# Minibinder design against V-type proton ATPase subunit F

The starting design is a 94-residue, three-helix minibinder against eukaryotic V-type proton ATPase subunit F.

Target: MAANRTLISVIGDEDTITGLLLAGIGHINEQQKKNFLIVDSKTQVSTIEAAFQEYTERKDIAILLINQHIAEKIRPTVDKYQQAFPALLEIPSKDHPYDPSKDSILKRVQKLSGD

Starting design: GSKDRLKRAFEALGEVEYVLERLRETLRELERKNGKDPEAKELIKSLKNYIKIIERLLERVESKYKGPGRREFREVIKEVLRRFRRRDDDDDDD

Predicted starting complex, target first:
């Protein structure tokens, strides 16, 4: 039972992260661990991978939100993720539309349906 | 300003709501087409739980806004949903 999963983590561009932080999503806890990563043009893929691994391994995170255009940079890792918690959600950003055919969950459903 | 930042917050939540709408549609189709398949049953169960977690997130955030603020929250989310639905229908639209 995941009784103490209360946090929401975000891997996203500045615009998405700013919006979610203003809505009260994404905080630094007492141990100064961020539960968000702002990704820009200078952010290395290895940094994105490390944050994804950290947030999906933490026991206090219920949901991980990731911009789809950033998920594309680590697509094999995202597509292999099948844990029930945290729940992984790929989201659009203002300048990057959502493509359902790339979504890891929707692809799994399509695969089961036999295409 | 602060109004622009609040609009950004509601737009980000509208983006989450849009994906939730797509997941609900996908769940309905999976149940209809594959509801008896053991592998599909497990995915259905996971999707139901996933959707409920996200619904609780959106309810919690919305509950922080009252009166005019709640109305603005809902209006911005509606605008975001309309924008993304138009993109789904027209790939040439920039």
């Amino acid at each position: 039972m995941a009784a103490n999963r209360t946090l929401i983590s975000v891997i996203g561009d500045e615009d998405t992260i700013t919006g979610l932080l203003l809505a009260g999503i994404g905080h630094i806890n007492e141990q100064q661990k961020k539960n968000f990563l702002i990704v820009d043009s200078k952010t290395q893929v290895s940094t994105i991978e490390a944050a994804f691994q950290e947030y999906t391994e933490r026991k206090d995170i219920a949901i991980l939100l990731i911009n789809q255009h950033i998920a594309e940079k680590i697509r094999p890792t995202v597509d292999k993720y099948q844990q029930a918690f945290p729940a992984l959600l790929e989201i659009p950003s203002k300048d990057h539309p959502y493509d359902p055919s790339k979504d890891s969950i929707l692809k799994r459903v399509q695969k089961l349906s036999g295409d | 300003g602060s109004k622009d930042r609040l609009k950004r917050a509601f737009e980000a939540l509208g983006e989450v709501e849009y994906v939730l709408e797509r997941l609900r549609e996908t769940l309905r189709e999976l149940e209809r087409k594959n509801g008896k398949d053991p592998e599909a049953k497990e995915l259905i169960k996971s999707l139901k739980n996933y959707i409920k977690i996200i619904e609780r997130l959106l309810e919690r955030v919305e509950s922080k806004y009252k009166g005019p603020g709640r109305r603005e929250f809902r209006e911005v989310i509606k605008e975001v949903l309309r924008r993304f639905r138009r993109r789904d229908d027209d790939d040439d639209d920039d």

Helix 1 runs from the target's Asp15–Ala23 helix, past its Pro92–Tyr98 loop, to its Val109. Helix 2 covers the target's strand residues Ile8, Ile63 and Leu89 and reaches its Ile105–Leu112 helix. Helix 3 touches the target loop. All structures and substitution effects here are computed, not measured. Each mutant is compared with the parent, the best design so far.

## 1. A12Q and V19E

This pair is predicted to be harmful. In binder helix 1, Ala12 lies against target Gly19 and Leu20, and Val19 against target Leu89, Ile91 and Tyr98. The mutant has no reliable pose. Crowding at 12 or a charge among nonpolar groups at 19 could be responsible.

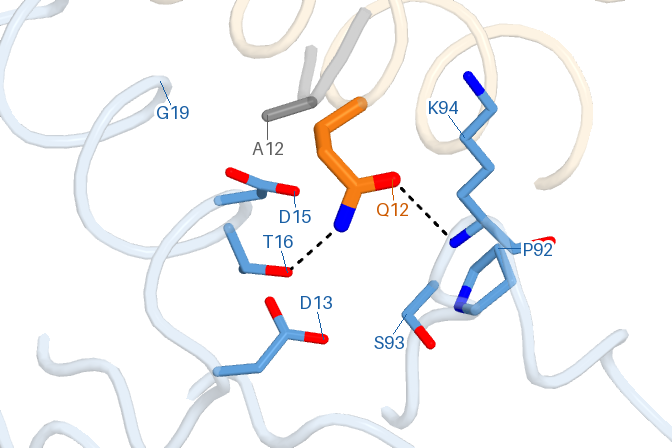
A12Q near target Asp15, Thr16 and Gly19, with the old side chain gray, the new one orange and target residues blue. Here and below, any dashes link polar atoms that lie close in one sampled model; some don't hold up in repeat predictions, and the text doesn't count them.

## 2. A12Y and I53K

Predicted binding is reduced, and the mutant cannot be placed with confidence. Tyrosine adds bulk where Ala12 fits closely, while lysine brings charge to helix 2 where Ile53 meets target Ile63 and Phe85. Both substitutions tried at 12 enlarge it, suggesting limited room, though neither is tested alone.

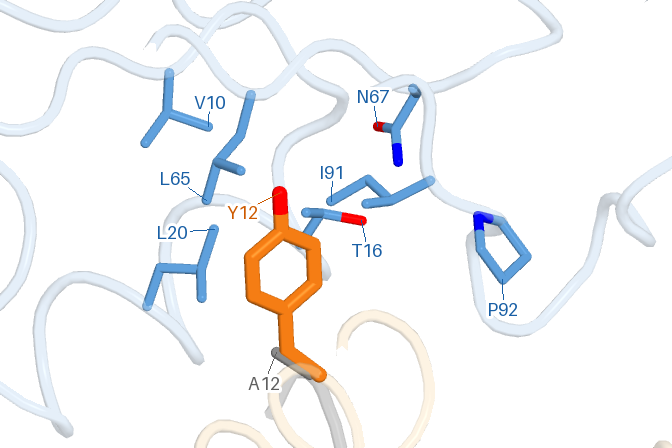
A12Y laid onto the parent's pose, near target Thr16, Leu20 and Ile91.

## 3. L30E and Y50I

Predicted binding improves, and both substitutions are kept. In helix 1, Glu30 retains leucine's contact with target Val109 and adds a hydrogen bond to Gln110, despite the like charge of nearby target Asp115. In helix 2, Ile50 gives up tyrosine's hydrogen bonds to the target's Leu88 and Leu89 backbone and rests on Ile63, Ala87 and Leu89. A compact hydrocarbon may suit these strands, but the whole pose also shifts.

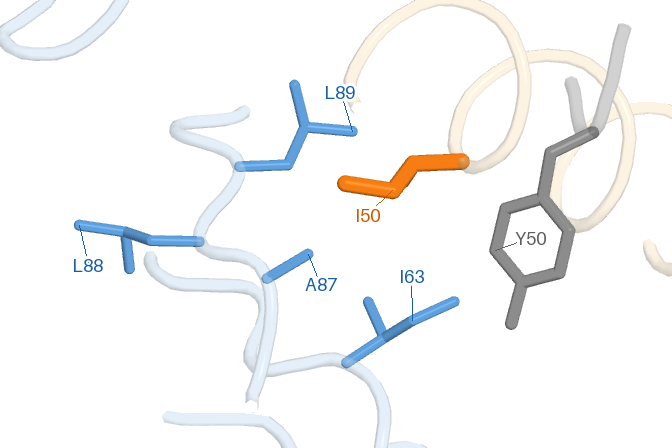
Y50I near target Ile63, Ala87 and Leu89, with the old binder laid onto the new pose.

## 4. L13I and N34E

The mutant is predicted to be helpful and becomes the parent. Ile13 in helix 1 keeps target Gly19 but loses Leu20, and in the binder's loop Glu34 drops asparagine's hydrogen bond to target Ser113. These losses do not explain the gain, although binder Leu57 and Phe84 pick up nonpolar contacts elsewhere.

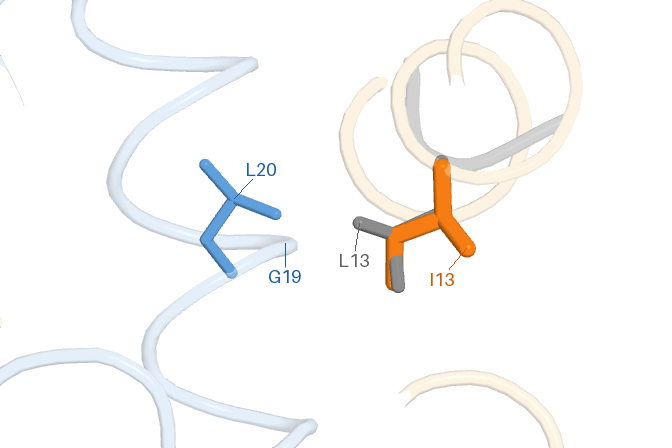
L13I beside target Gly19 and Leu20.

## 5. E15A and F84Y

Together these are predicted to be harmful. Binder Glu15 only grazes target Pro92, Ser93 and Lys94, and alanine settles on Pro92. In helix 3, Phe84 contacts target Leu21, Phe36 and Ile38, whereas tyrosine moves to Pro92. The pose shifts and binder Glu11 loses its salt bridge to target Lys94, which may contribute.

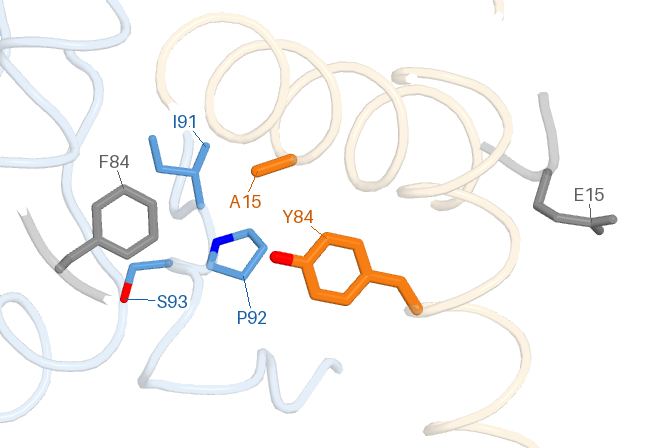
F84Y and E15A near target Ile91, Pro92 and Ser93, with the old binder laid onto the new pose.

## 6. L47W and D88R

Predicted binding falls. Trp47 in helix 2 touches target Ile105 just as leucine does, and binder position 88 has no lasting contact with either charge. Helix 3 loses contacts from Val80 to target Leu21 and from Phe84 to target Ile38, but which substitution causes this is unclear.

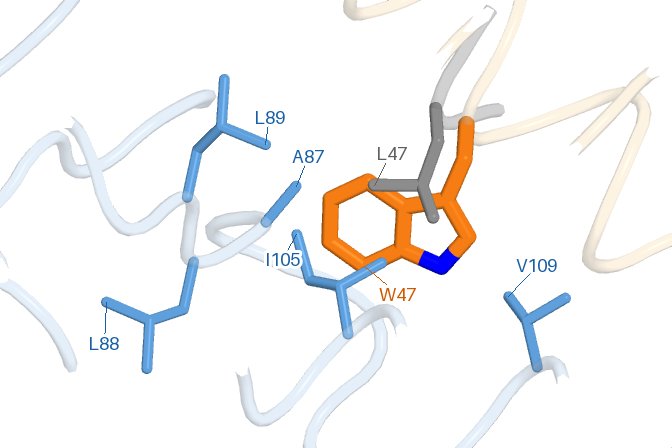
L47W near target Leu89, Ile105 and Val109.

## 7. R8L and I54L

The pair is predicted to be very harmful, leaving no dependable pose. Leucine cannot form the salt bridge that binder Arg8 makes with target Asp15, a plausible cause. The altered branching at binder position 54, where isoleucine rests on target Leu65, may also matter.

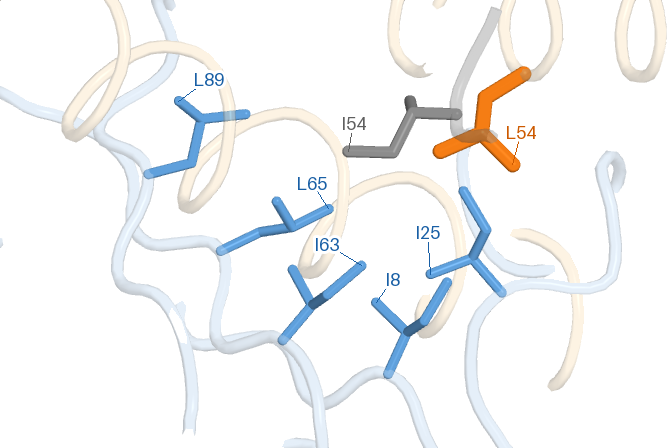
I54L laid onto the parent's pose, near target Ile63, Leu65 and Leu89.

## 8. I13M and V19T

Predicted binding is improved, and both substitutions carry forward. Binder Ile13 reaches only target Gly19, while the longer, flexible methionine spans Thr16, Gly19 and Leu20, which may account for the gain. Binder Thr19, shaped much like valine and uncharged, preserves its contacts with target Pro92 and Tyr98. Binder Glu39 also gains a salt bridge to target Arg108.

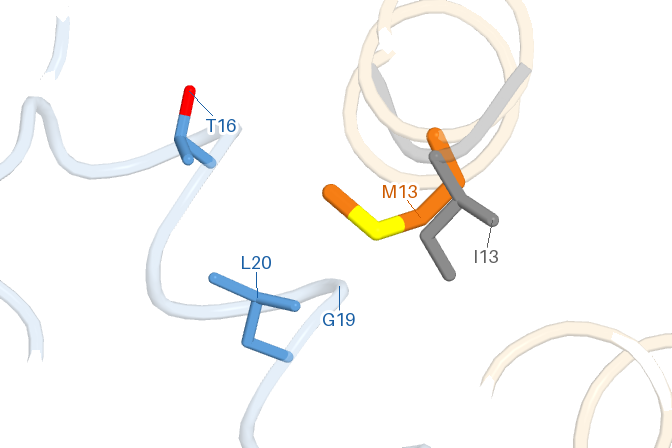
I13M against target Thr16, Gly19 and Leu20.

## 9. L43M and I77K

Predicted binding drops sharply. Met43 in helix 2 retains leucine's contacts with target Arg108 and Val109. In helix 3, Ile77 rests on target Leu22, but lysine finds no stable partner. Trading that nonpolar contact for a charge looks the likelier cause.

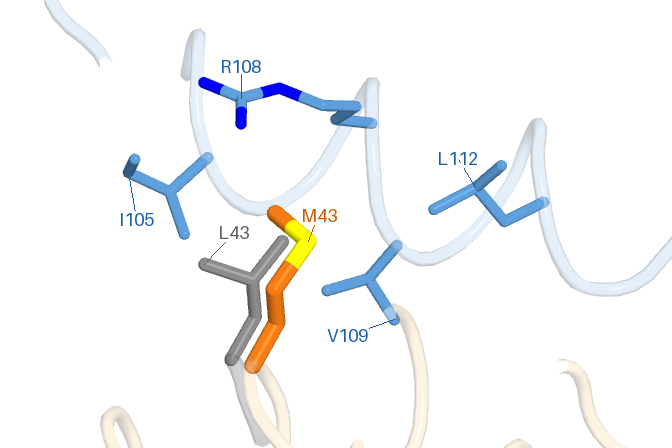
L43M near target Ile105, Arg108, Val109 and Leu112.

## 10. L43M and V80T

This mutant is predicted to be harmless, with binding about unchanged, so the parent stays. Binder Met43 again holds target Arg108 and Val109. Thr80 loses valine's contact with target Leu21, while binder Tyr65 gains one with target Leu22. Methionine thus seems tolerated at 43, pointing to I77K as the main problem in the previous mutant.

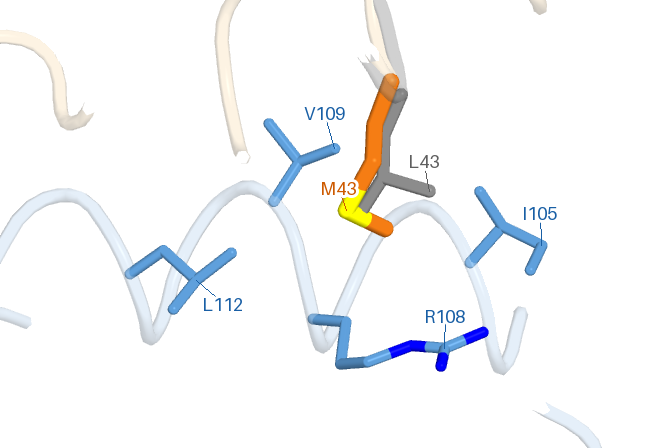
L43M beside target Arg108 and Val109.

## 11. L47I and L81S

These substitutions are predicted to be harmful. Binder Ile47 still meets target Ile105, and Ser81 loses only leucine's marginal contact with target Thr18. The contacts explain little, though serine may support helix 3 less well.

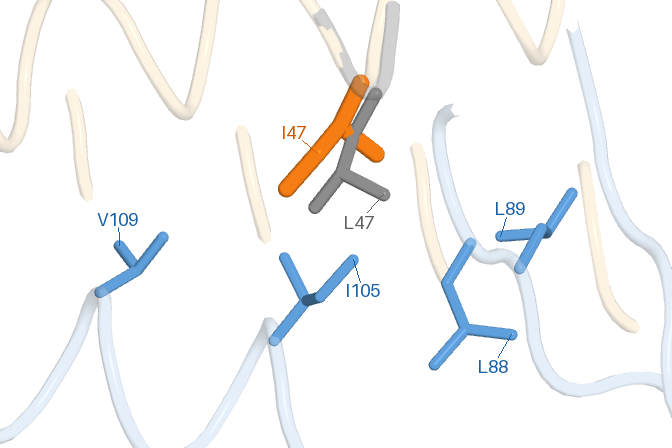
L47I near target Leu89, Ile105 and Val109.

## 12. V16E and L57Q

Predicted binding is greatly reduced, and no convincing pose emerges. Binder Val16 sits against target Ile91 and Pro92, and binder Leu57 lightly brushes target Ile8, Ala23 and Ile25. Both substitutions put polar groups on nonpolar surfaces, where shedding water is probably costly.

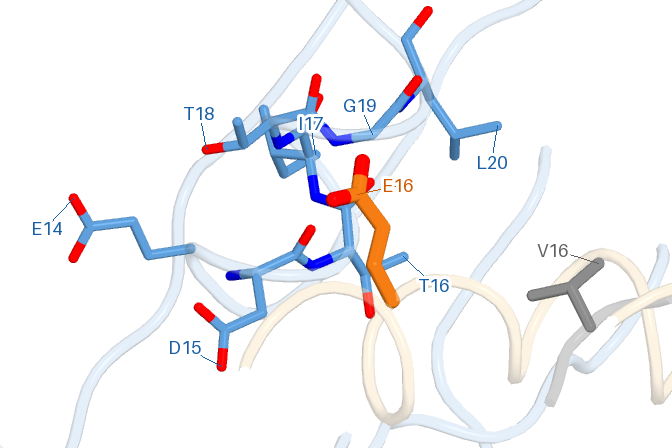
V16E laid onto the parent's pose, near target Asp15, Thr16 and Leu20.

## 13. E30L and F84Y

The combination is predicted to be helpful and becomes the parent. Binder position 30 reverts to leucine, losing hydrogen bonds to target Gln110 and Ser113 but also the like charge near Asp115, and now just skims Val109. As the pose shifts, binder position 84 leaves target Leu21, Ile28 and Phe36. Its tyrosine lies against target Pro97 and Tyr98 and hydrogen-bonds to the Tyr98 backbone. Mutant 5 lacks that bond, so any benefit of F84Y appears to depend on context.

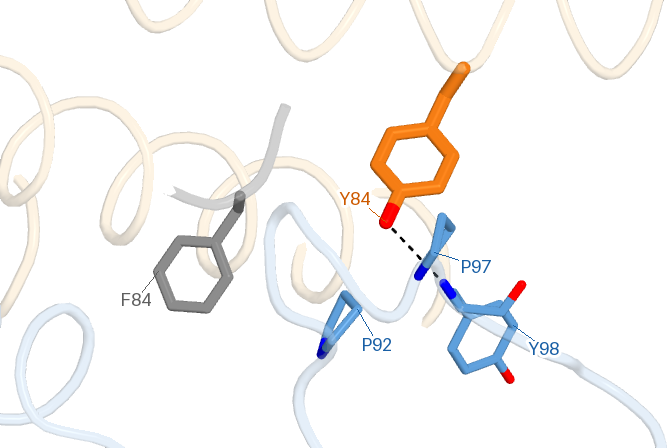
F84Y near target Pro92, Pro97 and Tyr98, with the old binder laid onto the new pose.

## 14. Y18F and L43P

This pair is predicted to be severely harmful, and the pose becomes uncertain. Binder Tyr18, which contacts target Tyr98, loses only its hydroxyl. Proline is the stronger suspect, since it could disrupt helix 2 where Leu43 meets target Arg108, Val109 and Leu112.

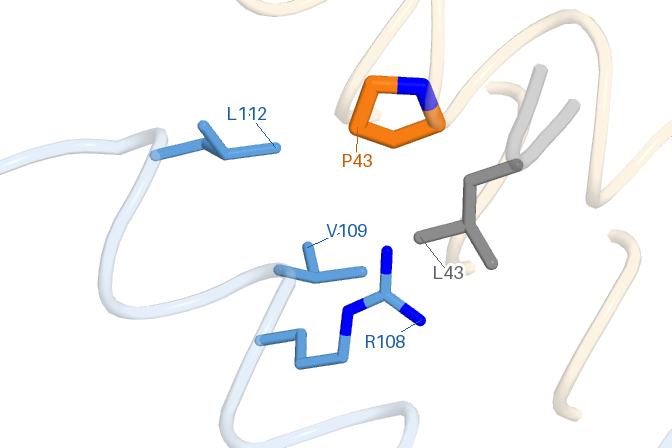
L43P near target Arg108, Val109 and Leu112.

## 15. K64Y and D88A

Predicted binding falls steeply. Lys64 in helix 2 lies against target Leu22, which tyrosine hardly reaches, and binder position 88 stays off the interface. Binder Val61 also loses target Leu22, and binder Arg87 loses its hydrogen bond to the target's Tyr98 backbone. The rigid ring may fit poorly, or removing Asp88 may unsettle helix 3.

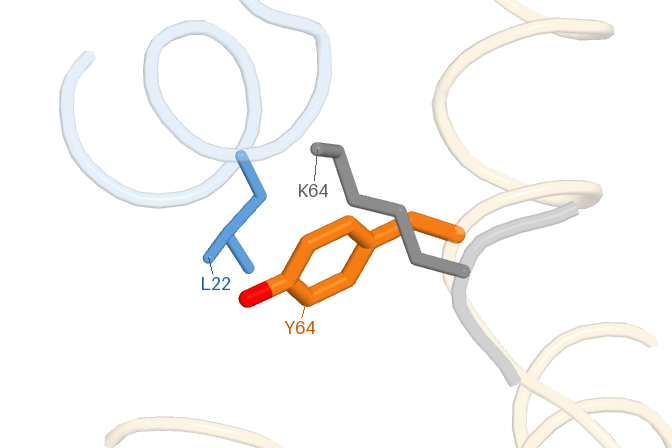
K64Y beside target Leu22.

## 16. E15A and N49E

The mutant is predicted to be very harmful. Binder Ala15 keeps target Pro92 but loses Ser93, while Glu49 in helix 2 presses more closely on target Phe85 than asparagine does. As in mutant 5, the pose shifts and binder Glu11 loses its salt bridge to target Lys94. The repetition implicates E15A without isolating it.

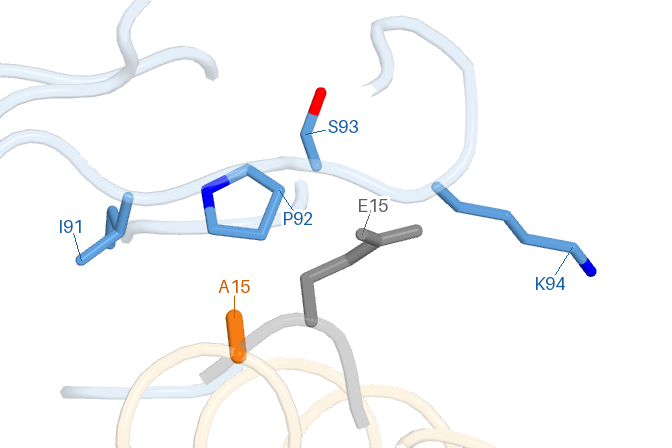
E15A near target Pro92, Ser93 and Lys94.

## The final design and what the target favors

The best design is mutant 13, which carries L13M, V19T, N34E, Y50I and F84Y. Its modelled interface is confident, and its predicted binding is far better than the starting design's.

Final design: GSKDRLKRAFEAMGEVEYTLERLRETLRELERKEGKDPEAKELIKSLKNIIKIIERLLERVESKYKGPGRREFREVIKEVLRRYRRRDDDDDDD

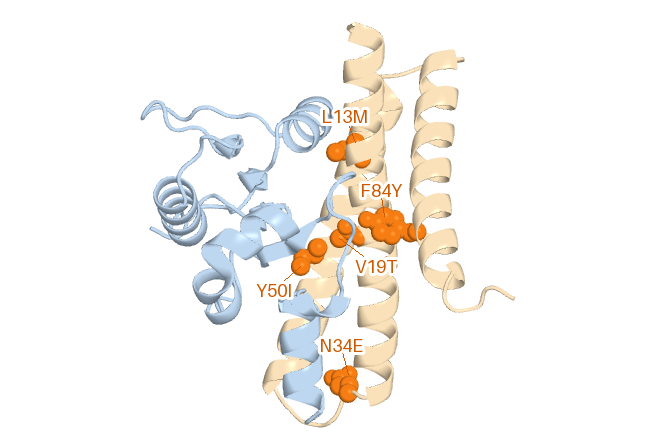
The final complex, with the target pale blue, the binder pale orange and side chains that differ from the start as orange spheres.

The predictions favor a nonpolar center, with binder Ile50, Ile53, Ile54 and Leu57 covering target Ile8, Leu20, Ile63 and Leu89. Leucine at binder position 47 suits target Ile105, and leucine or methionine at 43 suits target Val109. Helix 1 does best with a small residue at 12, methionine at 13, and compact, uncharged side chains at 16 and 19.

Around this center, the models favor binder Arg8 paired with target Asp15, and binder Glu11 with target Lys94. They also favor keeping binder Glu15 and Lys64, with binder Tyr84 and Arg87 bonding to the target's Tyr98 backbone.

They disfavor charge at binder positions 16, 19, 53 and 77, bulk at 12, and proline in helix 2. Because every mutant pairs two substitutions, these single-position preferences remain inferences.